The starting design was a 90-residue minibinder with an N-terminal loop and four helices, modelled against bovine seminal plasma protein PDC-109. None of these binders was made or assayed, and all structures and outcomes were computed.

Target: DQDEGVSTEPTQDGPAELPEDEECVFPFVYRNRKHFDCTVHGSLFPWCSLDADYVGRWKYCAQRDYAKCVFPFIYGGKKYETCTKIGSMWMSWCSLSPNYDKDRAWKYC

Starting design: QEPNYDLSEEDFMNLFRILVKQYPELYENATDAEMDAAKEEAKREFRKYRRRVRRTRSRRRKRRLFRRTRNRALRILRRLLRRVRRRLAQ

Backbone model:
Amino acid sequence: DQDEGVSTEPTQDGPAELPEDEECVFPFVYRNRKHFDCTVHGSLFPWCSLDADYVGRWKYCAQRDYAKCVFPFIYGGKKYETCTKIGSMWMSWCSLSPNYDKDRAWKYC
Amino acid sequence: QEPNYDLSEEDFMNLFRILVKQYPELYENATDAEMDAAKEEAKREFRKYRRRVRRTRSRRRKRRLFRRTRNRALRILRRLLRRVRRRLAQ
């Protein structure tokens, strides 16, 4: 019945208690893309992998599950110890890895 | 596992920020005022969703309501993107 469900999306079937006892692993790789935060890739709702290489263990993200800023981080070759508005027209932001120039992983603060 | 369709406004704002990240031209070029206006419009669509989903018992119908709400947020962002592009082209 399902055409491509398992190959492109997390399954919805699993033990009810496992996601609550496990934490997101960042970064994780899903379908050849590295994710440093909860993602909507293949899903209507934000989710994360419970393994660095996705093997079918995942959970929907609650507030505590979203990735946190990594300090210090390198941006434009300079070190930042706090959120910055440099390079942003809206809200301040921070890196989700020690080196934004390399990983381009970020979030709004 | 089953998603929680009874999202808080904070949950929705987490999703909205993820959606914004899909549009580099927006987060690089839209002004604070433009982004705040888009945010407030998306919040209004979310509040309509919350009223509807709380009166809905069918899981399938809840999923459809959420999908529509997310799609409206994306349309708000794409409309803003067109406006930003026109401004930058001047």

The binder's loop lay across target Phe45, Trp58 and Tyr60. Helix 1 ran past target Gln63, Tyr66, Pro46 and Val40 to Tyr108 and Trp106, the last of which also met helix 2. Helix 3 sat by target Lys85, Met89 and Trp90, and helix 4 covered target Ser43, Leu44 and Phe45. Each design was built on and compared with the reference, the best design up to that point. Residues below are the binder's unless assigned to the target.

Arg17Asn/Asp32Glu changed an arginine resting on target Tyr108 and an aspartate that salt-bridged target Lys85 and hydrogen-bonded to the target backbone at Met89 and Trp90. Predicted affinity seemed about the same as the reference's. Both new residues only grazed the target, suggesting that the original contacts were dispensable.

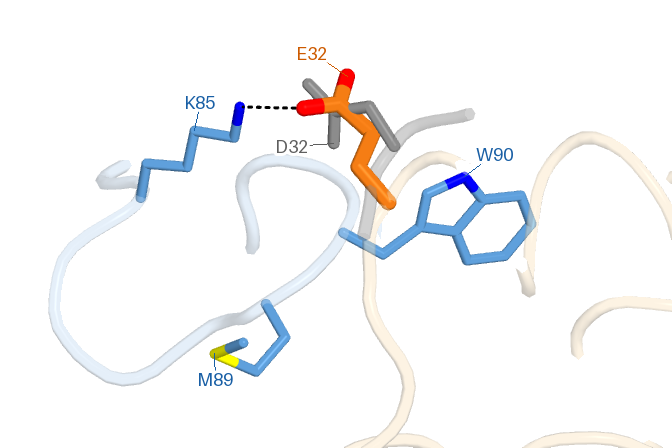
Asp32Glu is shown with the old side chain in gray, the new one in orange, and target Lys85, Met89 and Trp90 in blue. These views use one predicted model apiece and draw its polar contacts as dashes; some don't hold up in repeat predictions, and the text doesn't count them.

In Asn14Ala/Arg17Asn, the old asparagine had hydrogen-bonded to target Gln63 and touched target Tyr66, while the arginine met target Tyr108. Introducing the pair left predicted affinity about level. Both ring contacts survived and Lys21 gained a salt bridge to target Asp37, perhaps offsetting the lost hydrogen bond.

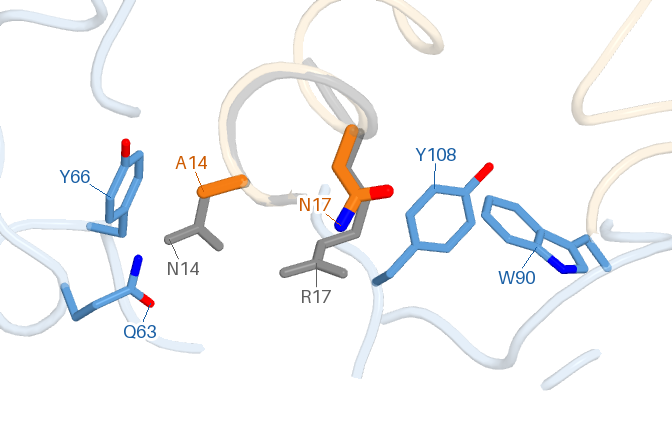
Asn14Ala/Arg17Asn is shown with target Gln63, Tyr66, Trp90 and Tyr108.

Asp36Leu/Arg67Phe replaced a hydrogen-bond partner of target Trp90 and a neighbour of target Leu44. The change hurt predicted binding badly. Phe67 still met target Leu44, but Leu36 found no lasting partner. Losing the bond to the tryptophan was a plausible cause, though the edits were not separated.

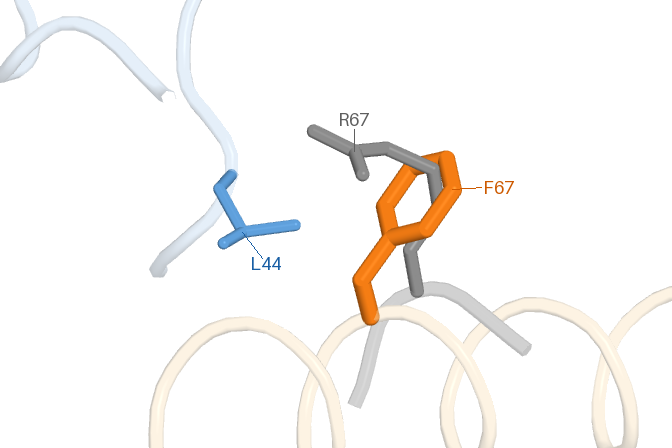
Arg67Phe is shown beside target Leu44.

Tyr5Val/Asp32Ile altered the tyrosine lying on target Phe45 and the aspartate paired with target Lys85. Computed affinity went sharply down. The binder could not be placed reliably, so the loss of an aromatic contact or of an acidic group could only be suspected as the reason.

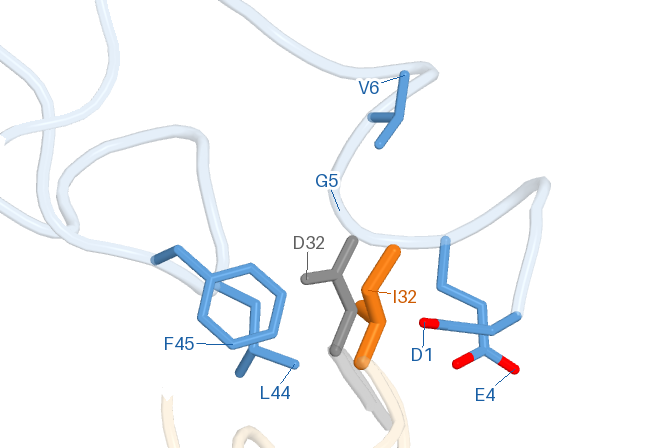
Asp32Ile is shown with the old binder overlaid on the new pose, near target Asp1, Glu4, Leu44 and Phe45.

Arg47Glu/Thr69Phe edited positions in helices 3 and 4 that had no stable contact with the target. The predicted consequence for complex formation was a gain, and this design became the reference. Neither new residue engaged the target. Gln1 picked up target Lys59 and Leu7 left target Phe45, shifts that did not explain the result.

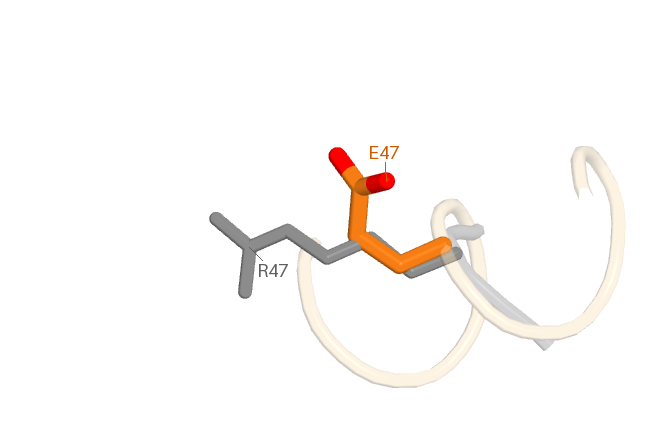
Arg47Glu is shown with no target residue close enough to draw.

Lys39Phe/Arg61Glu replaced a lysine that brushed target Trp90 and an arginine with no regular target partner. The variant's modelled affinity appeared to match the reference's. Phe39 settled against target Trp90 while Arg63 moved from target Leu44 to target Val6, apparently for no net benefit.

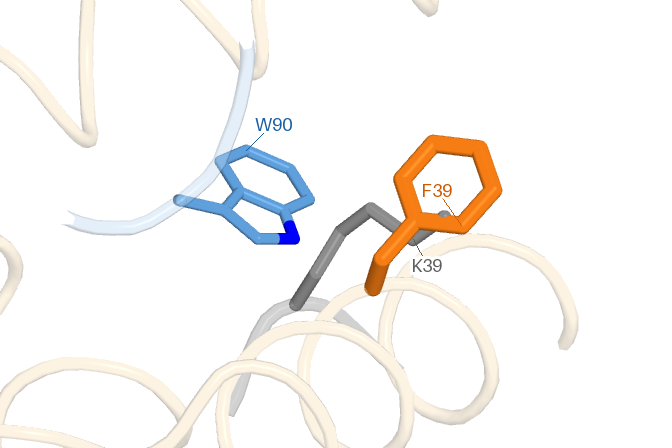
Lys39Phe is shown beside target Trp90.

Pro3Leu/Glu10His changed the proline against target Phe45 and Tyr60 and the glutamate against target Gln63. Introducing these edits roughly preserved predicted affinity. Leu3 reached both rings, probably standing in for proline, while His10 only skimmed the glutamine.

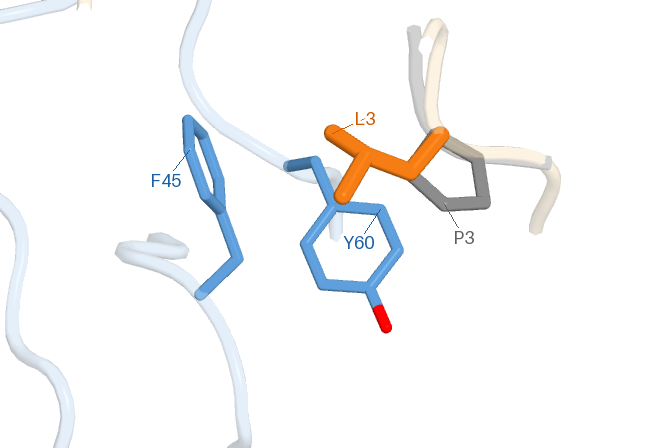
Pro3Leu is shown with target Phe45 and Tyr60, the old binder overlaid on the new pose.

Tyr27Leu/Arg70Leu replaced the tyrosine on target Trp106 and an arginine that hydrogen-bonded to the backbone of target Ser43 and Leu44. The change was predicted to weaken binding greatly. Leu27 met target Trp106 and Tyr108, and Leu70 still touched target Leu44, but Ile18 left target Val40 and Pro46. A leucine side chain cannot donate hydrogen bonds, which made position 70 the likelier cause.

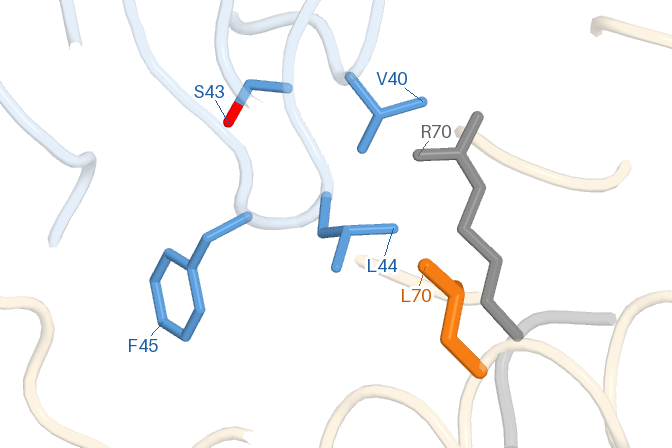
Arg70Leu is shown with target Val40, Ser43, Leu44 and Phe45.

In Val20Leu/Arg85Leu, the valine had scarcely reached target Tyr108 and the arginine had no lasting target contact. Computed affinity went up, and both edits entered the reference. Leu20 lay against target Trp90 and Tyr108, while Leu85 stayed off the interface. The longer reach at position 20 may have helped, although that edit was not tried alone.

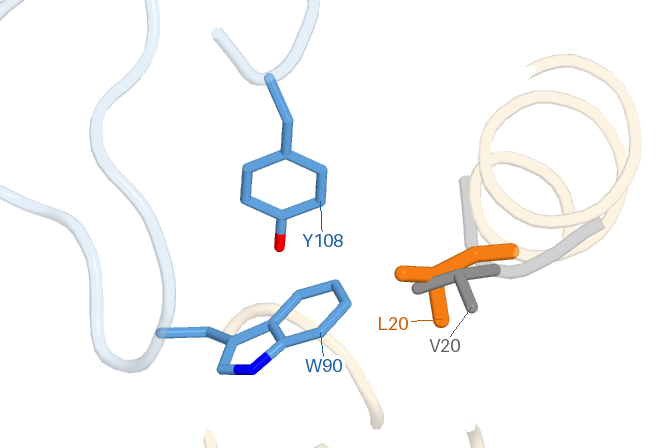
Val20Leu is shown with target Trp90 and Tyr108.

Tyr27Trp/Asp32Met changed residues resting on target Trp106 and Trp90, respectively. For complex formation, the prediction was a large loss. No dependable pose emerged, leaving extra bulk at 27 and the missing acid at 32 as untested explanations.

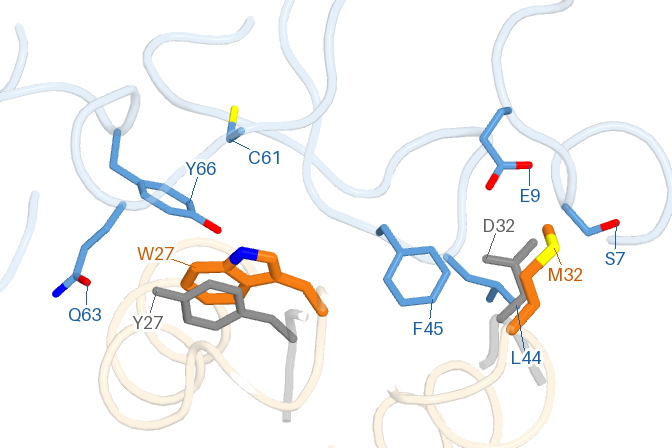
Tyr27Trp/Asp32Met is shown with the old binder overlaid on the new pose, near target Leu44, Phe45, Gln63 and Tyr66.

Ile18Trp/Tyr27Val replaced the isoleucine against target Val40 and Tyr66 and the tyrosine on target Trp106. Predicted affinity came out far below the reference's. Trp18 touched target Thr39 and Val40 and bonded to the backbone of target Cys38, while Val27 met target Trp106 and Tyr108. Leu15 lost target Pro46 and Arg70 lost its bond to target Ser43, suggesting that the large indole disturbed the surrounding fit.

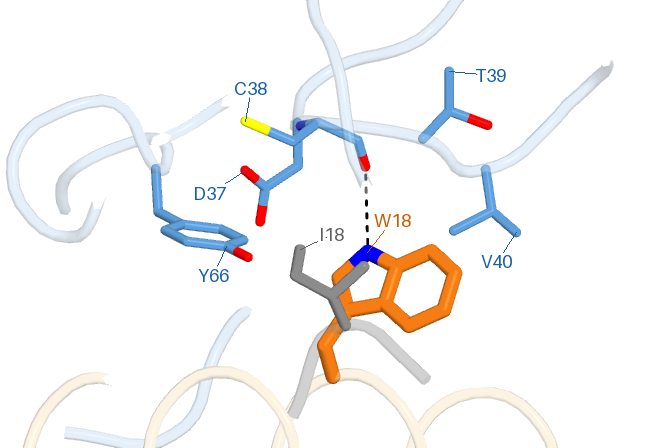
Ile18Trp is shown with target Cys38, Thr39, Val40 and Tyr66.

Arg17Asn/Tyr27Pro edited the partners of target Tyr108 and Trp106. Introducing them kept expected affinity about where it was. Both contacts persisted, and Asn17 added a hydrogen bond to the backbone of target Tyr108. Position 27 apparently did not need an aromatic ring.

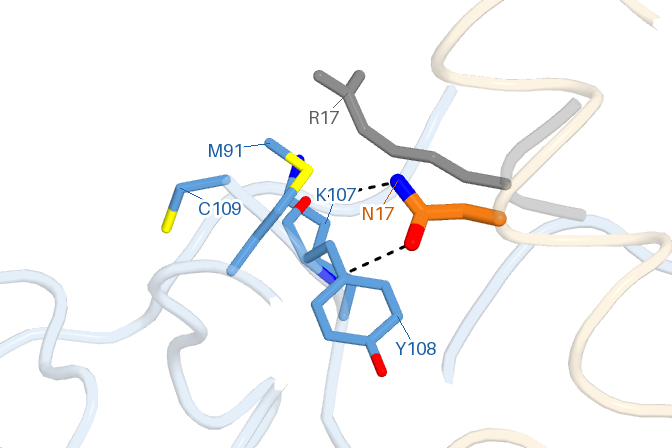
Arg17Asn is shown with target Met91, Lys107, Tyr108 and Cys109.

Asn14Leu/Glu28Val changed an asparagine on target Tyr66 and a glutamate at the edge of target Met89. The change strongly impaired modelled binding. Leu14 touched target Gln63 and Tyr66, Val28 remained marginal, and Gln1 lost a bond to the backbone of target Tyr60. These contacts did not clearly account for so large a drop.

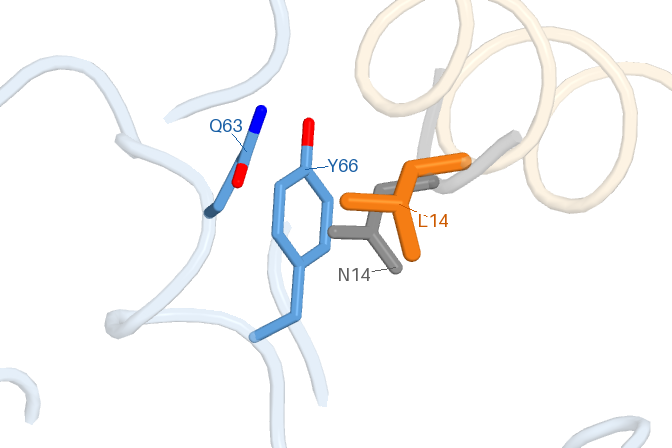
Asn14Leu is shown with target Gln63 and Tyr66.

Asp32Glu/Asp36Asn altered two aspartates at target Trp90, the first touching it and the second hydrogen-bonded to it. Computed affinity stayed essentially flat. Glu32 salt-bridged target Lys85 and Asn36 kept the hydrogen bond, implying that bonding ability mattered more than charge at 36.

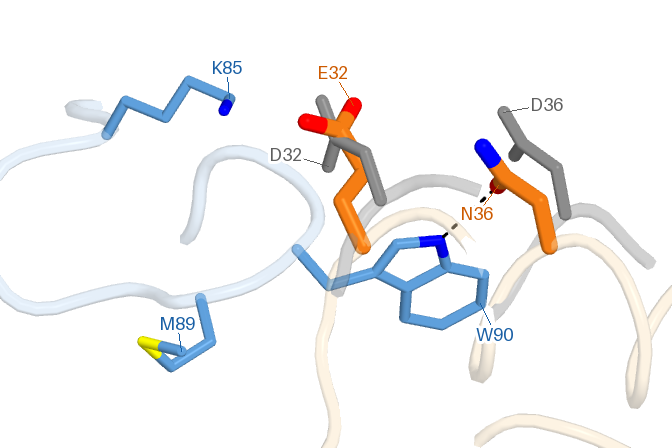
Asp32Glu/Asp36Asn is shown with target Lys85, Met89 and Trp90.

Asp36Phe/Phe66Glu replaced the aspartate bonded to target Trp90 and the helix 4 phenylalanine covering target Leu44 and Phe45. The modelled consequence for complex formation was a heavy loss. The binder's placement was too uncertain to read contacts from. Either edit could have been responsible, since phenylalanine lacks the aspartate's hydrogen-bonding oxygens and a charged glutamate is a poor match for a hydrophobic patch.

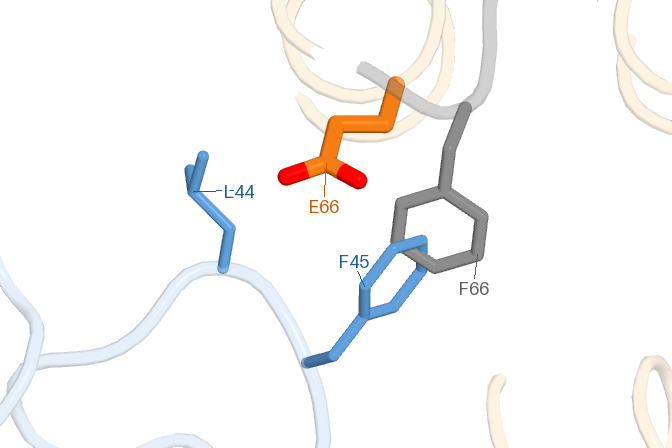
Phe66Glu is shown with target Leu44 and Phe45.

Arg17Asn/Asp32Glu came up again, now in a reference where the old residues leaned on target Tyr108 and Trp90. Predicted affinity appeared higher than the reference's, and the design took its place. Both contacts held, Asn17 bonded to the backbone of target Tyr108, and Asp11 met target Gln63. Since this pair had been neutral in the starting design, its benefit seemed to depend on the intervening edits.

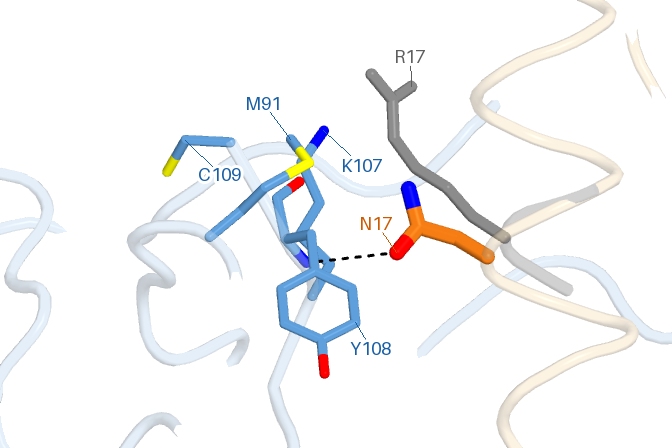
Arg17Asn is shown with target Met91, Lys107, Tyr108 and Cys109.

Gln1Ile/Pro3Trp/Ser8Thr/Asn17Tyr changed the asparagine bonded to target Tyr108 and three loop residues: a glutamine on target Tyr60, a proline on target Phe45 and Tyr60, and a serine hydrogen-bonded to target Gln63. Introducing the four lowered predicted affinity. Ile1 moved to target Glu17 and Glu20, Trp3 added target Pro46, and Thr8 only brushed target Gln63. Tyr17 spread over target Trp90, Met91 and Tyr108 without the backbone bond. The added bulk apparently did not make up for the lost hydrogen bonds.

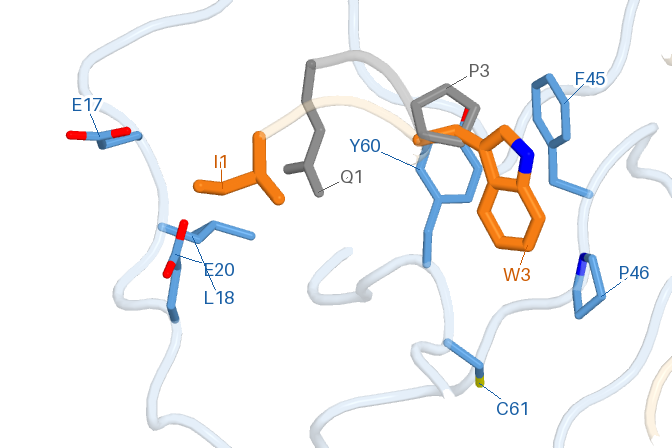
Gln1Ile/Pro3Trp is shown with target Glu17, Glu20, Phe45, Pro46 and Tyr60, the old binder overlaid on the new pose.

Leu26Ile/Tyr27Ala edited neighbours in helix 2, a leucine with no lasting target partner and the tyrosine on target Trp106. The change was roughly neutral for predicted binding. Ile26 stayed off the interface and even the small Ala27 reached target Trp106, again suggesting that the tyrosine ring contributed little.

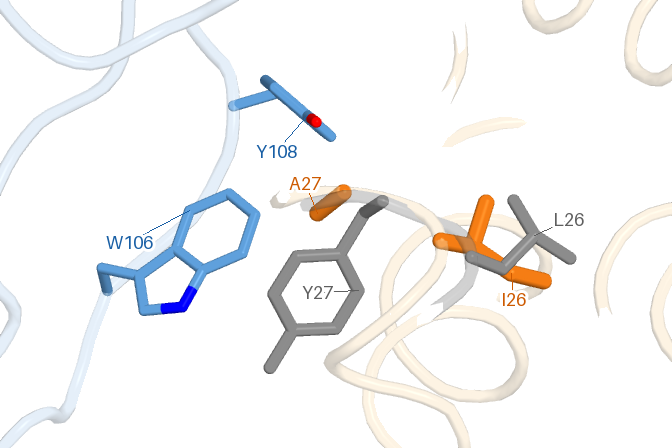
Leu26Ile/Tyr27Ala is shown with target Trp106 and Tyr108.

In Glu10Ser/Asp11Glu/Lys39Phe/Glu40Lys, the first two residues had both touched target Gln63, with Glu10 also hydrogen-bonded to it. Lys39 had rested on target Trp90, and Glu40 had no stable target contact. Computed affinity went up slightly, and the design became the reference. Ser10 kept the bond to target Gln63, Glu11 added one to its backbone, Phe39 lay on target Trp90, and Lys40 stayed clear. The extra bond or the aromatic pairing may have helped, partly offset by Leu20 and Glu32 leaving target Trp90, but no edit could be credited alone.

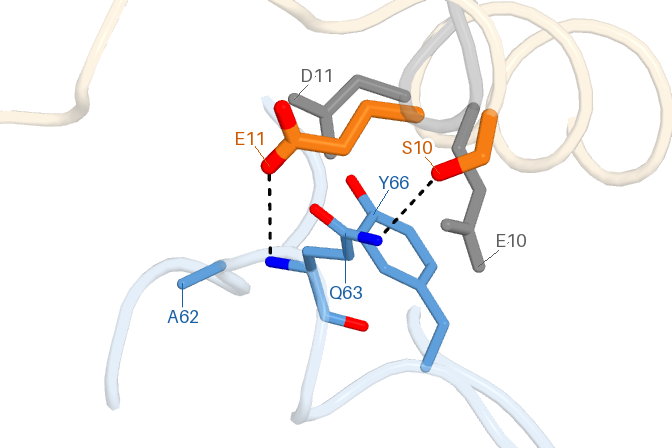
Glu10Ser/Asp11Glu is shown with target Ala62, Gln63 and Tyr66.

That design was the best overall, with a confidently modelled interface and predicted binding far better than the starting design's. It carried Glu10Ser/Asp11Glu/Arg17Asn/Val20Leu/Asp32Glu/Lys39Phe/Glu40Lys/Arg47Glu/Thr69Phe/Arg85Leu.

Final design: QEPNYDLSESEFMNLFNILLKQYPELYENATEAEMDAAFKEAKREFEKYRRRVRRTRSRRRKRRLFRRFRNRALRILRRLLRRVLRRLAQ

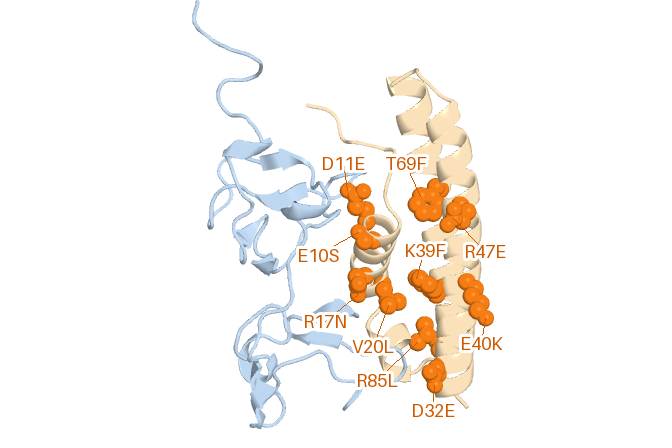
The final complex is shown with the target in pale blue, the binder in pale orange, and the side chains that differ from the start as orange spheres.

The predictions favored covering two hydrophobic regions of the target while keeping the hydrogen bonds around them. At target Val40, Leu44, Phe45, Pro46 and Tyr60, that meant nonpolar or aromatic side chains such as Pro3, Tyr5, Leu7, Leu15, Ile18 and Phe66, with Arg70 bonding to the target backbone. At target Trp90, Trp106 and Tyr108, it meant packing from Phe16, Leu20, Met35 and Phe39, bonds to the target backbone from Asn17 and Lys21, and aspartate or asparagine at 36. They also favored an acid at 32 near target Lys85, polar residues at 10 and 11 for target Gln63, and asparagine or alanine at 14 beside target Tyr66.

The changes to avoid, all inferred from designs with combined edits, were hydrophobic residues at 32, 36 or 70, a negative charge at 66, tryptophan at 18, and the Asn14Leu/Glu28Val pair. Position 27 tolerated proline and alanine, whereas leucine, valine and tryptophan appeared there only in designs with large predicted losses.